A phenylalanine on a surface loop, set among proline, valine and leucine residues, marked out the binding site on the target, a bacterial oxidoreductase. The site consisted mostly of loops and was rich in aromatic side chains, with a few charged groups among them.

Target sequence: MFPEEMFSVVPDALDPATCDRLIAGFAHEMDEGGLVQGQTATHIRRSKITWFNEEEEPAVCRRIIDLVADVNRNVFDFSLSEFAEDAQIACYAGDLRGHYDWHSDVGASEVARRRKLTMVIQLSEPDQYEGGQLQLNPAGHFIDAPMERGSAIFFPSFVLHRVAPTTAGERYSLTQWVHGNPFR

Starting design, a 68-residue minibinder: MKLKDSDYILFFLPISGTTLKNTDDEETREILFMQIDFLIEFLKDNDNPEIQERLNPFKKARKEVLEK

Folding the sequences together gives this model.
Amino acid sequence: MFPEEMFSVVPDALDPATCDRLIAGFAHEMDEGGLVQGQTATHIRRSKITWFNEEEEPAVCRRIIDLVADVNRNVFDFSLSEFAEDAQIACYAGDLRGHYDWHSDVGASEVARRRKLTMVIQLSEPDQYEGGQLQLNPAGHFIDAPMERGSAIFFPSFVLHRVAPTTAGERYSLTQWVHGNPFR
Amino acid sequence: MKLKDSDYILFFLPISGTTLKNTDDEETREILFMQIDFLIEFLKDNDNPEIQERLNPFKKARKEVLEK
């Protein structure tokens, strides 16, 4: 098994109009993003975030559920039981040097320890920012995630990843964690 | 190949340990130390004996790199 088998990509998971609507609808509601353990440390993460749920975006949330089910059935076959967290929209802005250093999404809290699969959807067009790349490192193999707007990138939540420093513009992304009993 | 929950971790651990022993890139090494430390802590109370058996060589591989 090779490290590139530790992530999966679905192109065109959301259309551009939906990406635009999500950005426009939530950009003004954002708070500073925190670390997996709940602290805020701007040398490790500098971002703005907000959350949305099925009441706010029923069609998007149904699309996310269908994407997760299909990818898990065909690629990961993890034991997944629920979406215990809302979807997160994050902004990594160049004027704030937005970034998120190398981290795992699995943490010590009851919710974070149950994260098993991470899905990230690229919401911004690549030409709207500089830097800000989603980068993965499954088992020591550095991978630049596809940047195409609307692409969904899936990886096990324990895989180290980062958002490289954003030097210009704004990168928006959508993250959904999927939960179950911890890896056994 | 289709992997189950435990199979995924069991394949991931030896690959990470082998890469850590063989890499000469400082950034890659630092990232792998973070990943290995996280996995050791994440799996320390896992009651699957096969996972616990796999952690021991992984801990040894990390220790050998640190002693260089």
């Amino acid at each position: 098994m090779f490290p590139e088998e530790m992530f999966s990509v679905v192109p065109d998971a959301l259309d551009p109009a939906t990406c635009d609507r999500l950005i426009a609808g939530f950009a003004h509601e954002m708070d500073e993003g925190g670390l997996v353990q709940g602290q805020t440390a701007t040398h490790i993460r500098r971002s703005k975030i907000t959350w949305f749920n099925e009441e706010e975006e029923p069609a998007v949330c149904r699309r996310i559920i269908d994407l997760v089910a299909d990818v898990n059935r065909n690629v990961f076959d993890f034991s997944l039981s629920e979406f215990a967290e809302d979807a997160q929209i994050a902004c990594y802005a160049g004027d704030l040097r937005g970034h998120y250093d190398w981290h795992s999404d699995v943490g010590a809290s009851e919710v974070a320890r149950r994260r098993k699969l991470t899905m990230v959807i690229q919401l911004s067009e690549p030409d709207q920012y500089e830097g800000g790349q989603l980068q993965l490192n499954p088992a020591g193999h550095f991978i630049d995630a596809p940047m195409e707007r609307g692409s969904a990138i899936f990886f096990p939540s324990f895989v180290l990843h980062r958002v490289a420093p954003t030097t210009a513009g704004e990168r928006y992304s959508l993250t959904q964690w999927v939960h179950g009993n911890p890896f056994r | 190949m289709k992997l189950k929950d435990s199979d995924y971790i069991l394949f991931f651990l030896p690959i990470s340990g082998t890469t850590l022993k063989n890499t000469d890139d400082e950034e890659t090494r630092e990232i792998l130390f973070m990943q290995i430390d996280f996995l050791i802590e994440f799996l320390k109370d896992n009651d699957n004996p096969e996972i616990q058996e796999r952690l021991n060589p992984f801990k040894k591989a990390r220790k050998e790199v640190l002693e260089k």

All structures and binding outcomes were computational estimates, and none was measured. Each step was made on the best design so far and compared with it. The starting design could not be placed on the target with confidence.

In step 1, D5E, in the binder's first helix, was predicted to improve target engagement. The complex became well defined, with binder Glu5 forming a salt bridge to target Lys116, hydrogen bonding to the backbone of Ser79 and Arg184, and lying against Phe78 and Phe183. The extra methylene probably let the carboxylate reach these polar partners together. The substitution was carried forward.

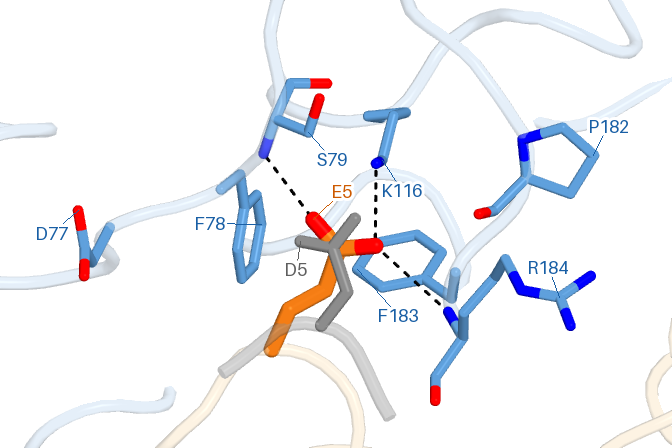
D5E is shown with target Phe78, Ser79, Lys116, Phe183 and Arg184, with the old side chain in gray, the new one in orange and target residues in blue. Each close-up shows one of several predicted models, with close polar atoms joined by dashes; some don't hold up in repeat predictions, and the text doesn't count them.

In step 2, F12K+F38W gave a predicted loss in affinity and was discarded. Binder Phe12, in the first helix, had rested among target Met6, Pro138, Ala139 and Phe158, while Phe38, in the second, had met Ser104. The variant had no reliable placement. A charge in that nonpolar patch was a plausible cause, but the bulkier tryptophan could also have contributed.

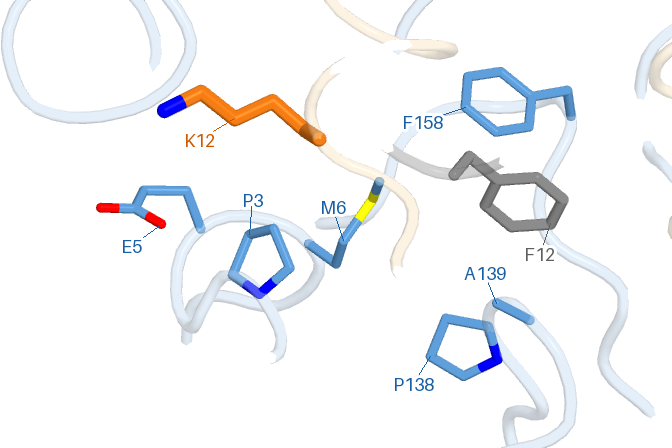
F12K is shown with target Met6, Pro138, Ala139 and Phe158, with the variant laid onto the earlier design's pose.

In step 3, the predicted result of Q35K was much poorer binding, and it was dropped. Binder Gln35, in the second helix, had lain against target Leu160, whereas with lysine the binding mode became uncertain. The nonpolar loop around Leu160 probably suited a neutral amide better than a charged amine.

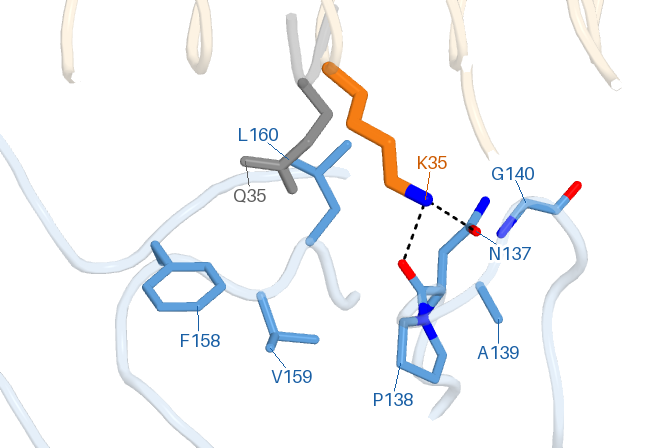
Q35K is shown with target Phe158, Val159 and Leu160.

In step 4, L3V appeared in the model to impair binding and was not kept. Leu3, in the binder's N-terminal loop, had contacted target Glu5, and the valine variant could not be positioned reliably. The shorter, branched side chain may have fitted less well, although so peripheral a contact did not fully explain the result.

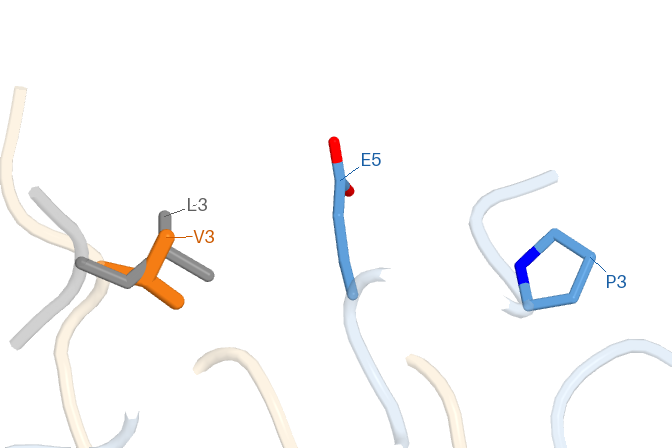
L3V is shown with target Pro3 and Glu5.

In step 5, N46V was harmful to predicted binding and was rejected. Binder Asn46, in the loop after the second helix, had hydrogen bonded to the backbone of target Phe183. A valine side chain cannot form such a bond, which may explain why no dependable complex emerged.

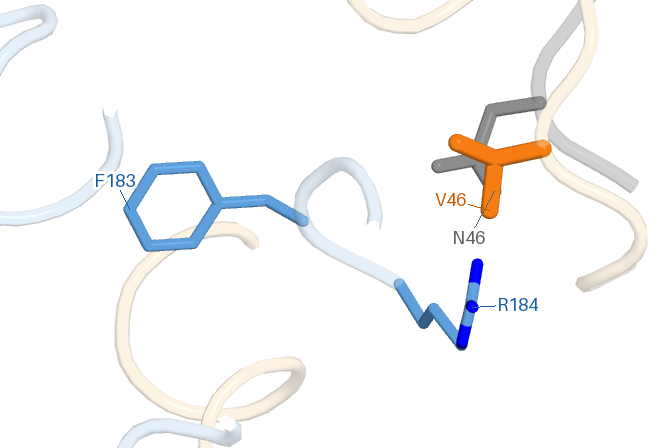
N46V is shown with target Phe183 and Arg184.

In step 6, E5M+N46Q reduced predicted engagement and was set aside. Methionine removed the binder carboxylate that had paired with target Lys116, while glutamine lengthened the residue that had bonded to the Phe183 backbone. The variant's placement was unresolved, and the two effects could not be separated.

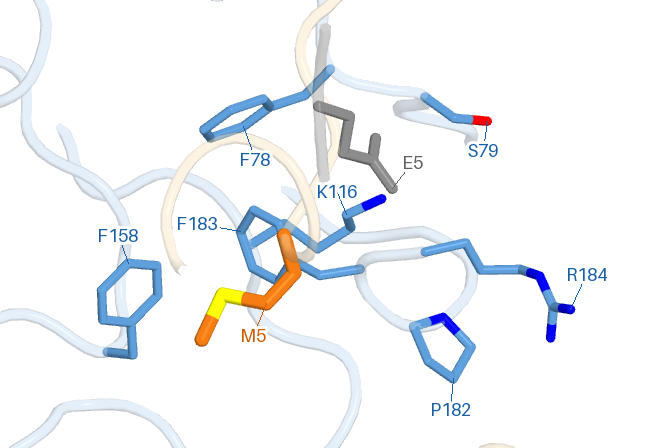
E5M is shown with target Phe78, Lys116 and Phe183, with the variant laid onto the earlier design's pose.

In step 7, Y8L+F38Y produced essentially no change in predicted affinity and was not adopted. In the binder's first helix, Tyr8 had contacted target Met6, Phe76, Phe78 and Pro156, of which leucine retained Met6 and Phe78. Binder Tyr38 kept target Ser104 and added Leu160. Elsewhere, binder Phe42 gained target Phe158 and binder Leu3 lost target Glu5. These gains and losses may have offset one another.

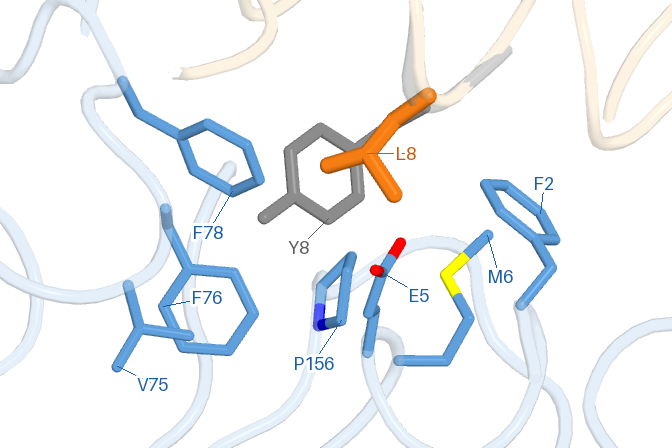
Y8L is shown with target Met6, Phe76, Phe78 and Pro156.

In step 8, I31L was predicted to give better binding and was retained. Binder Ile31, in the second helix, had contacted target Trp102 and Asn137. Leucine kept Trp102 and exchanged Asn137 for Leu160. Moving the branch point outward probably improved the fit between these hydrophobic residues, and leucine also favors helices more than isoleucine does.

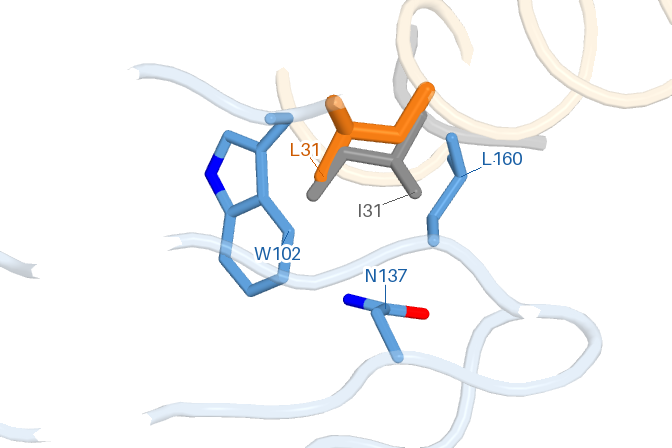
I31L is shown with target Trp102, Asn137 and Leu160.

In step 9, E5Y appeared to impair modelled binding severely and was discarded. The variant lacked a well-defined complex. Tyrosine could not replace binder Glu5 in the salt bridge to target Lys116, and its ring probably fitted poorly where the carboxylate had met the Ser79 and Arg184 backbone, despite the phenylalanines nearby.

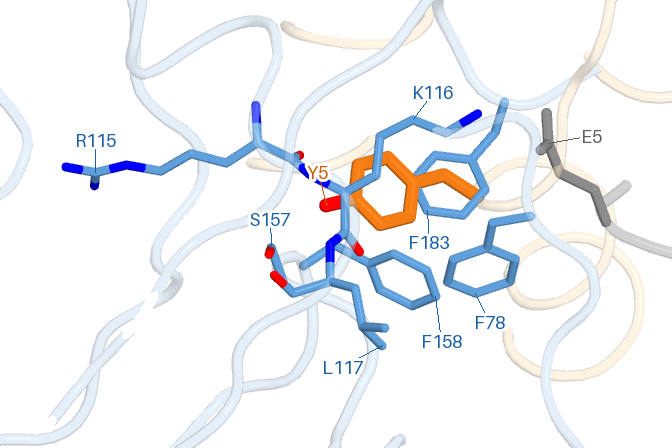
E5Y is shown with target Phe78, Lys116, Phe158 and Phe183, with the variant laid onto the earlier design's pose.

In step 10, E30R was highly beneficial to predicted binding and was carried forward. Binder Glu30, in the second helix, had made no persistent target contact, and arginine only grazed target Trp102. Binder Thr28, Leu31 and Phe42, however, gained contacts with target Gly140, Asn137 and Phe158, respectively. The arginine's own contact did not explain so large an effect, which may have reflected better seating of the whole helix.

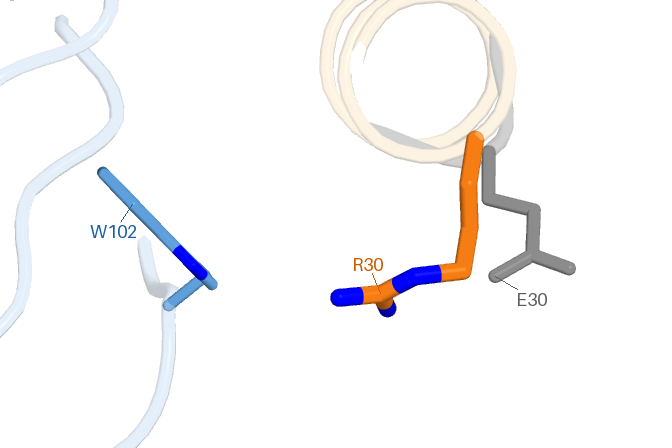
E30R is shown with target Trp102.

In step 11, L32G sharply reduced predicted engagement and was rejected. Binder Leu32, in the second helix, had covered target Ala139 and Gly140, whereas glycine made no lasting contact. The first helix also lost contacts, from binder Ser6 to target Arg184 and from binder Phe12 and Ile15 to target Phe2. These small loop residues probably needed the binder to supply bulk, and glycine may also have loosened the helix.

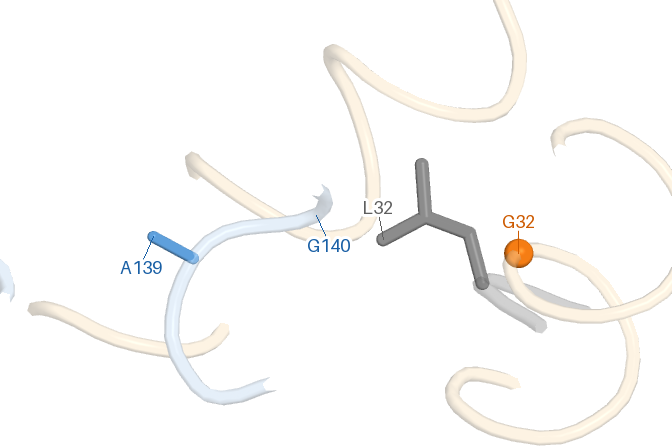
L32G is shown with target Ala139 and Gly140.

In step 12, Y8H+L31M gave a large predicted loss in affinity and was dropped. Binder Tyr8 had occupied its hydrophobic pocket and by then also hydrogen bonded to the backbone of target Val75, while binder Leu31 had contacted target Trp102, Asn137 and Leu160. The variant could not be placed reliably, and this step alone did not show which substitution was responsible.

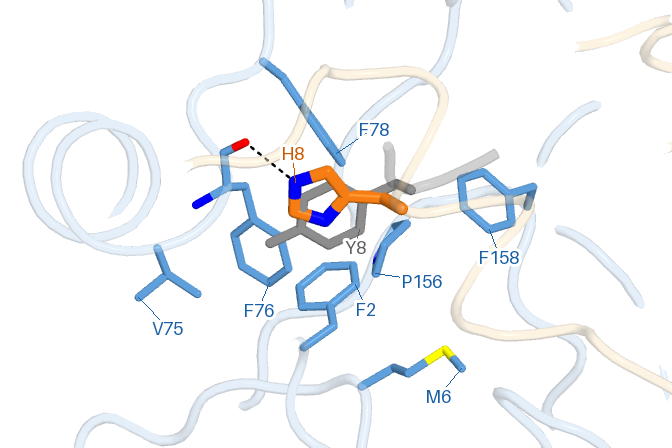
Y8H is shown with target Met6, Val75, Phe76, Phe78 and Pro156.

In step 13, the computed result of L39Q was much poorer binding, and it was not kept. Binder Leu39, in the second helix, had rested on target Phe158, and with glutamine the binding mode was no longer clear. A polar amide was probably a poor cover for the aromatic ring.

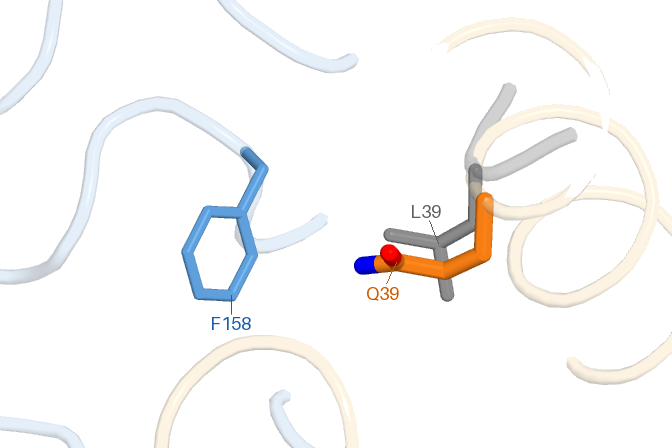
L39Q is shown with target Phe158.

In step 14, Y8H alone was predicted to impair binding severely and was discarded. Histidine still contacted target Phe76 and Phe78, but lost Met6 and Pro156, and its backbone hydrogen bond went to Phe76 instead of Val75. Binder Ile15 gained target Ala139. Given that leucine had been tolerated alongside F38Y, the pocket seemed to need hydrophobic bulk more than a ring or a hydrogen bond. Y8H could thus have accounted for the loss in step 12, leaving the effect of L31M unknown.

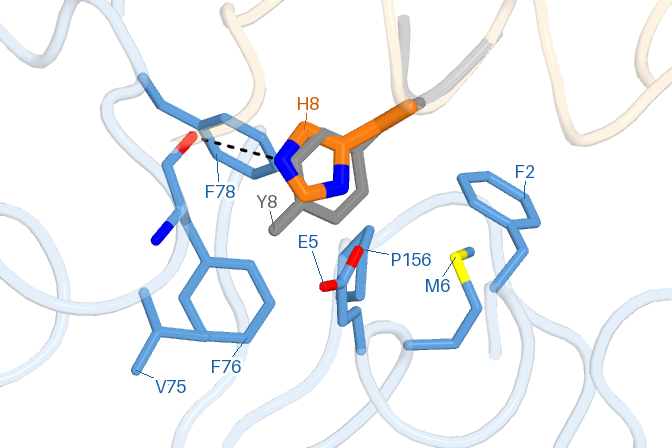
Y8H is shown with target Met6, Val75, Phe76, Phe78 and Pro156.

In step 15, Q35G was very harmful to predicted binding and was rejected. In the best design so far, binder Gln35 lay against target Leu160 and hydrogen bonded to the backbone of Phe158 and Leu160. Glycine lost these bonds and only brushed Leu160. Binder Leu3, Phe12 and Thr19 also lost contacts, although Ile15 gained target Ala139. Together with Q35K, this suggested a need for a neutral side chain able to bond to the loop backbone.

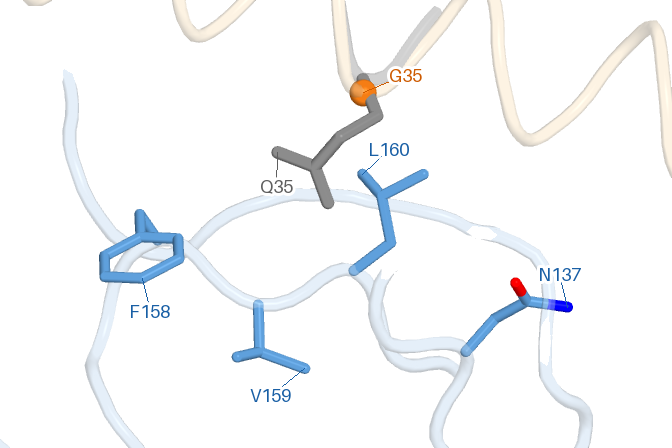
Q35G is shown with target Phe158, Val159 and Leu160.

In step 16, F11N+T19M, both in the binder's first helix, improved predicted engagement and was carried forward. Phe11 had made no consistent contact, and asparagine only skimmed target Glu5. Binder Thr19 had hydrogen bonded to the backbone of target Ala139, whereas methionine lay across Gly140 and His141. Wider coverage of this loop or removal of an unused hydrophobic ring could have helped, but neither substitution was tested alone.

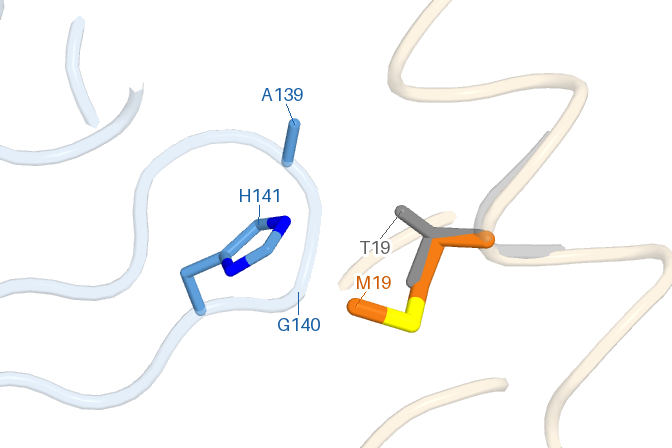
T19M is shown with target Ala139, Gly140 and His141.

In step 17, the reversion E5D gave a predicted loss in affinity, and glutamate was kept. Aspartate preserved the contacts with target Lys116, Ser79 and Phe183, but lost Phe78 and the bond to the Arg184 backbone. Binder Ser6 took up a bond to that backbone and Tyr8 gained contacts with target Met1 and Met6, while binder Leu3 lost target Glu5, and binder Phe12 and Ile15 lost target Phe2. As in step 1, length appeared to matter in addition to charge.

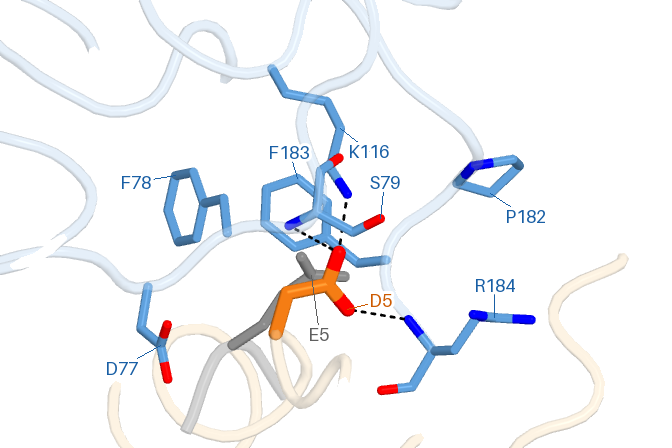
E5D is shown with target Phe78, Ser79, Lys116, Phe183 and Arg184.

In step 18, the prediction for F38Y was much poorer binding, and it was not adopted. Binder Phe38 had sat against target His103, Ser104 and Leu160, whereas tyrosine met Val106, Gly107 and Ala108 and the binder shifted on the target. Binder Phe12 exchanged target Phe2 and Ala139 for Val159, among other rearrangements. The hydroxyl was probably hard to accommodate in this arrangement. Since F38Y had been tolerated with Y8L in an earlier design, its cost seemed to depend on the surrounding sequence.

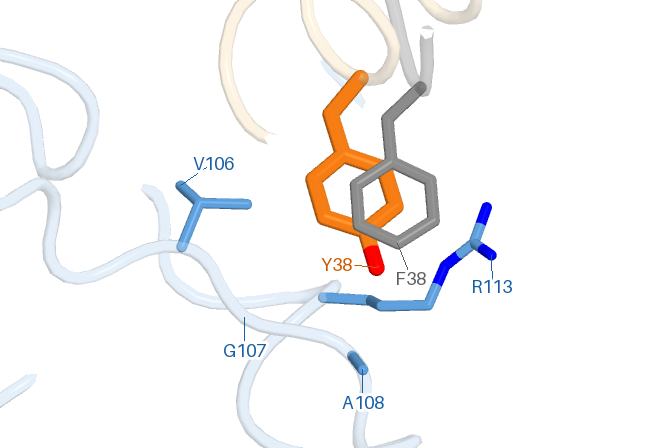
F38Y is shown with target Val106, Gly107, Ala108 and Arg113, with the old binder laid onto the new pose.

The best design overall came from step 16 and carried D5E+F11N+T19M+E30R+I31L. It had a confidently modelled interface and was predicted to bind far better than the starting design.

Final design: MKLKESDYILNFLPISGTMLKNTDDEETRRLLFMQIDFLIEFLKDNDNPEIQERLNPFKKARKEVLEK

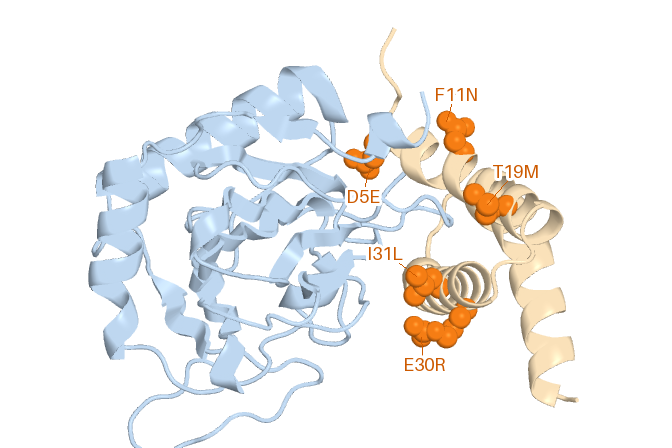
The final complex is shown with the target in pale blue, the binder in pale orange and the side chains that differ from the start as orange spheres.

The predictions favored a binder that covered the target's hydrophobic loops with two helices and placed polar groups at specific anchors. The preferred anchors were glutamate at binder position 5, reaching target Lys116 and the nearby backbone, glutamine at 35 for the Phe158 and Leu160 backbone, and asparagine at 46 for the Phe183 backbone. The favored hydrophobic residues were tyrosine at binder position 8 beside target Phe76 and Phe78, phenylalanine at 38 beside Ser104, and leucines at 31, 32 and 39 against Trp102, the Ala139 loop and Phe158, respectively. Binder Ile9, Phe12 and Phe42 also surrounded target Phe158 in the final model, although none was varied alone. At the binder's margins, Arg30 and Leu3 were preferred, as were Asn11 and Met19 as a pair. The predictions argued against shortening or neutralizing the acid at binder position 5, placing glycine at 32 or 35, introducing lysine at 35, putting histidine at 8 or glutamine at 39, and adding a hydroxyl to Phe38 in the final design.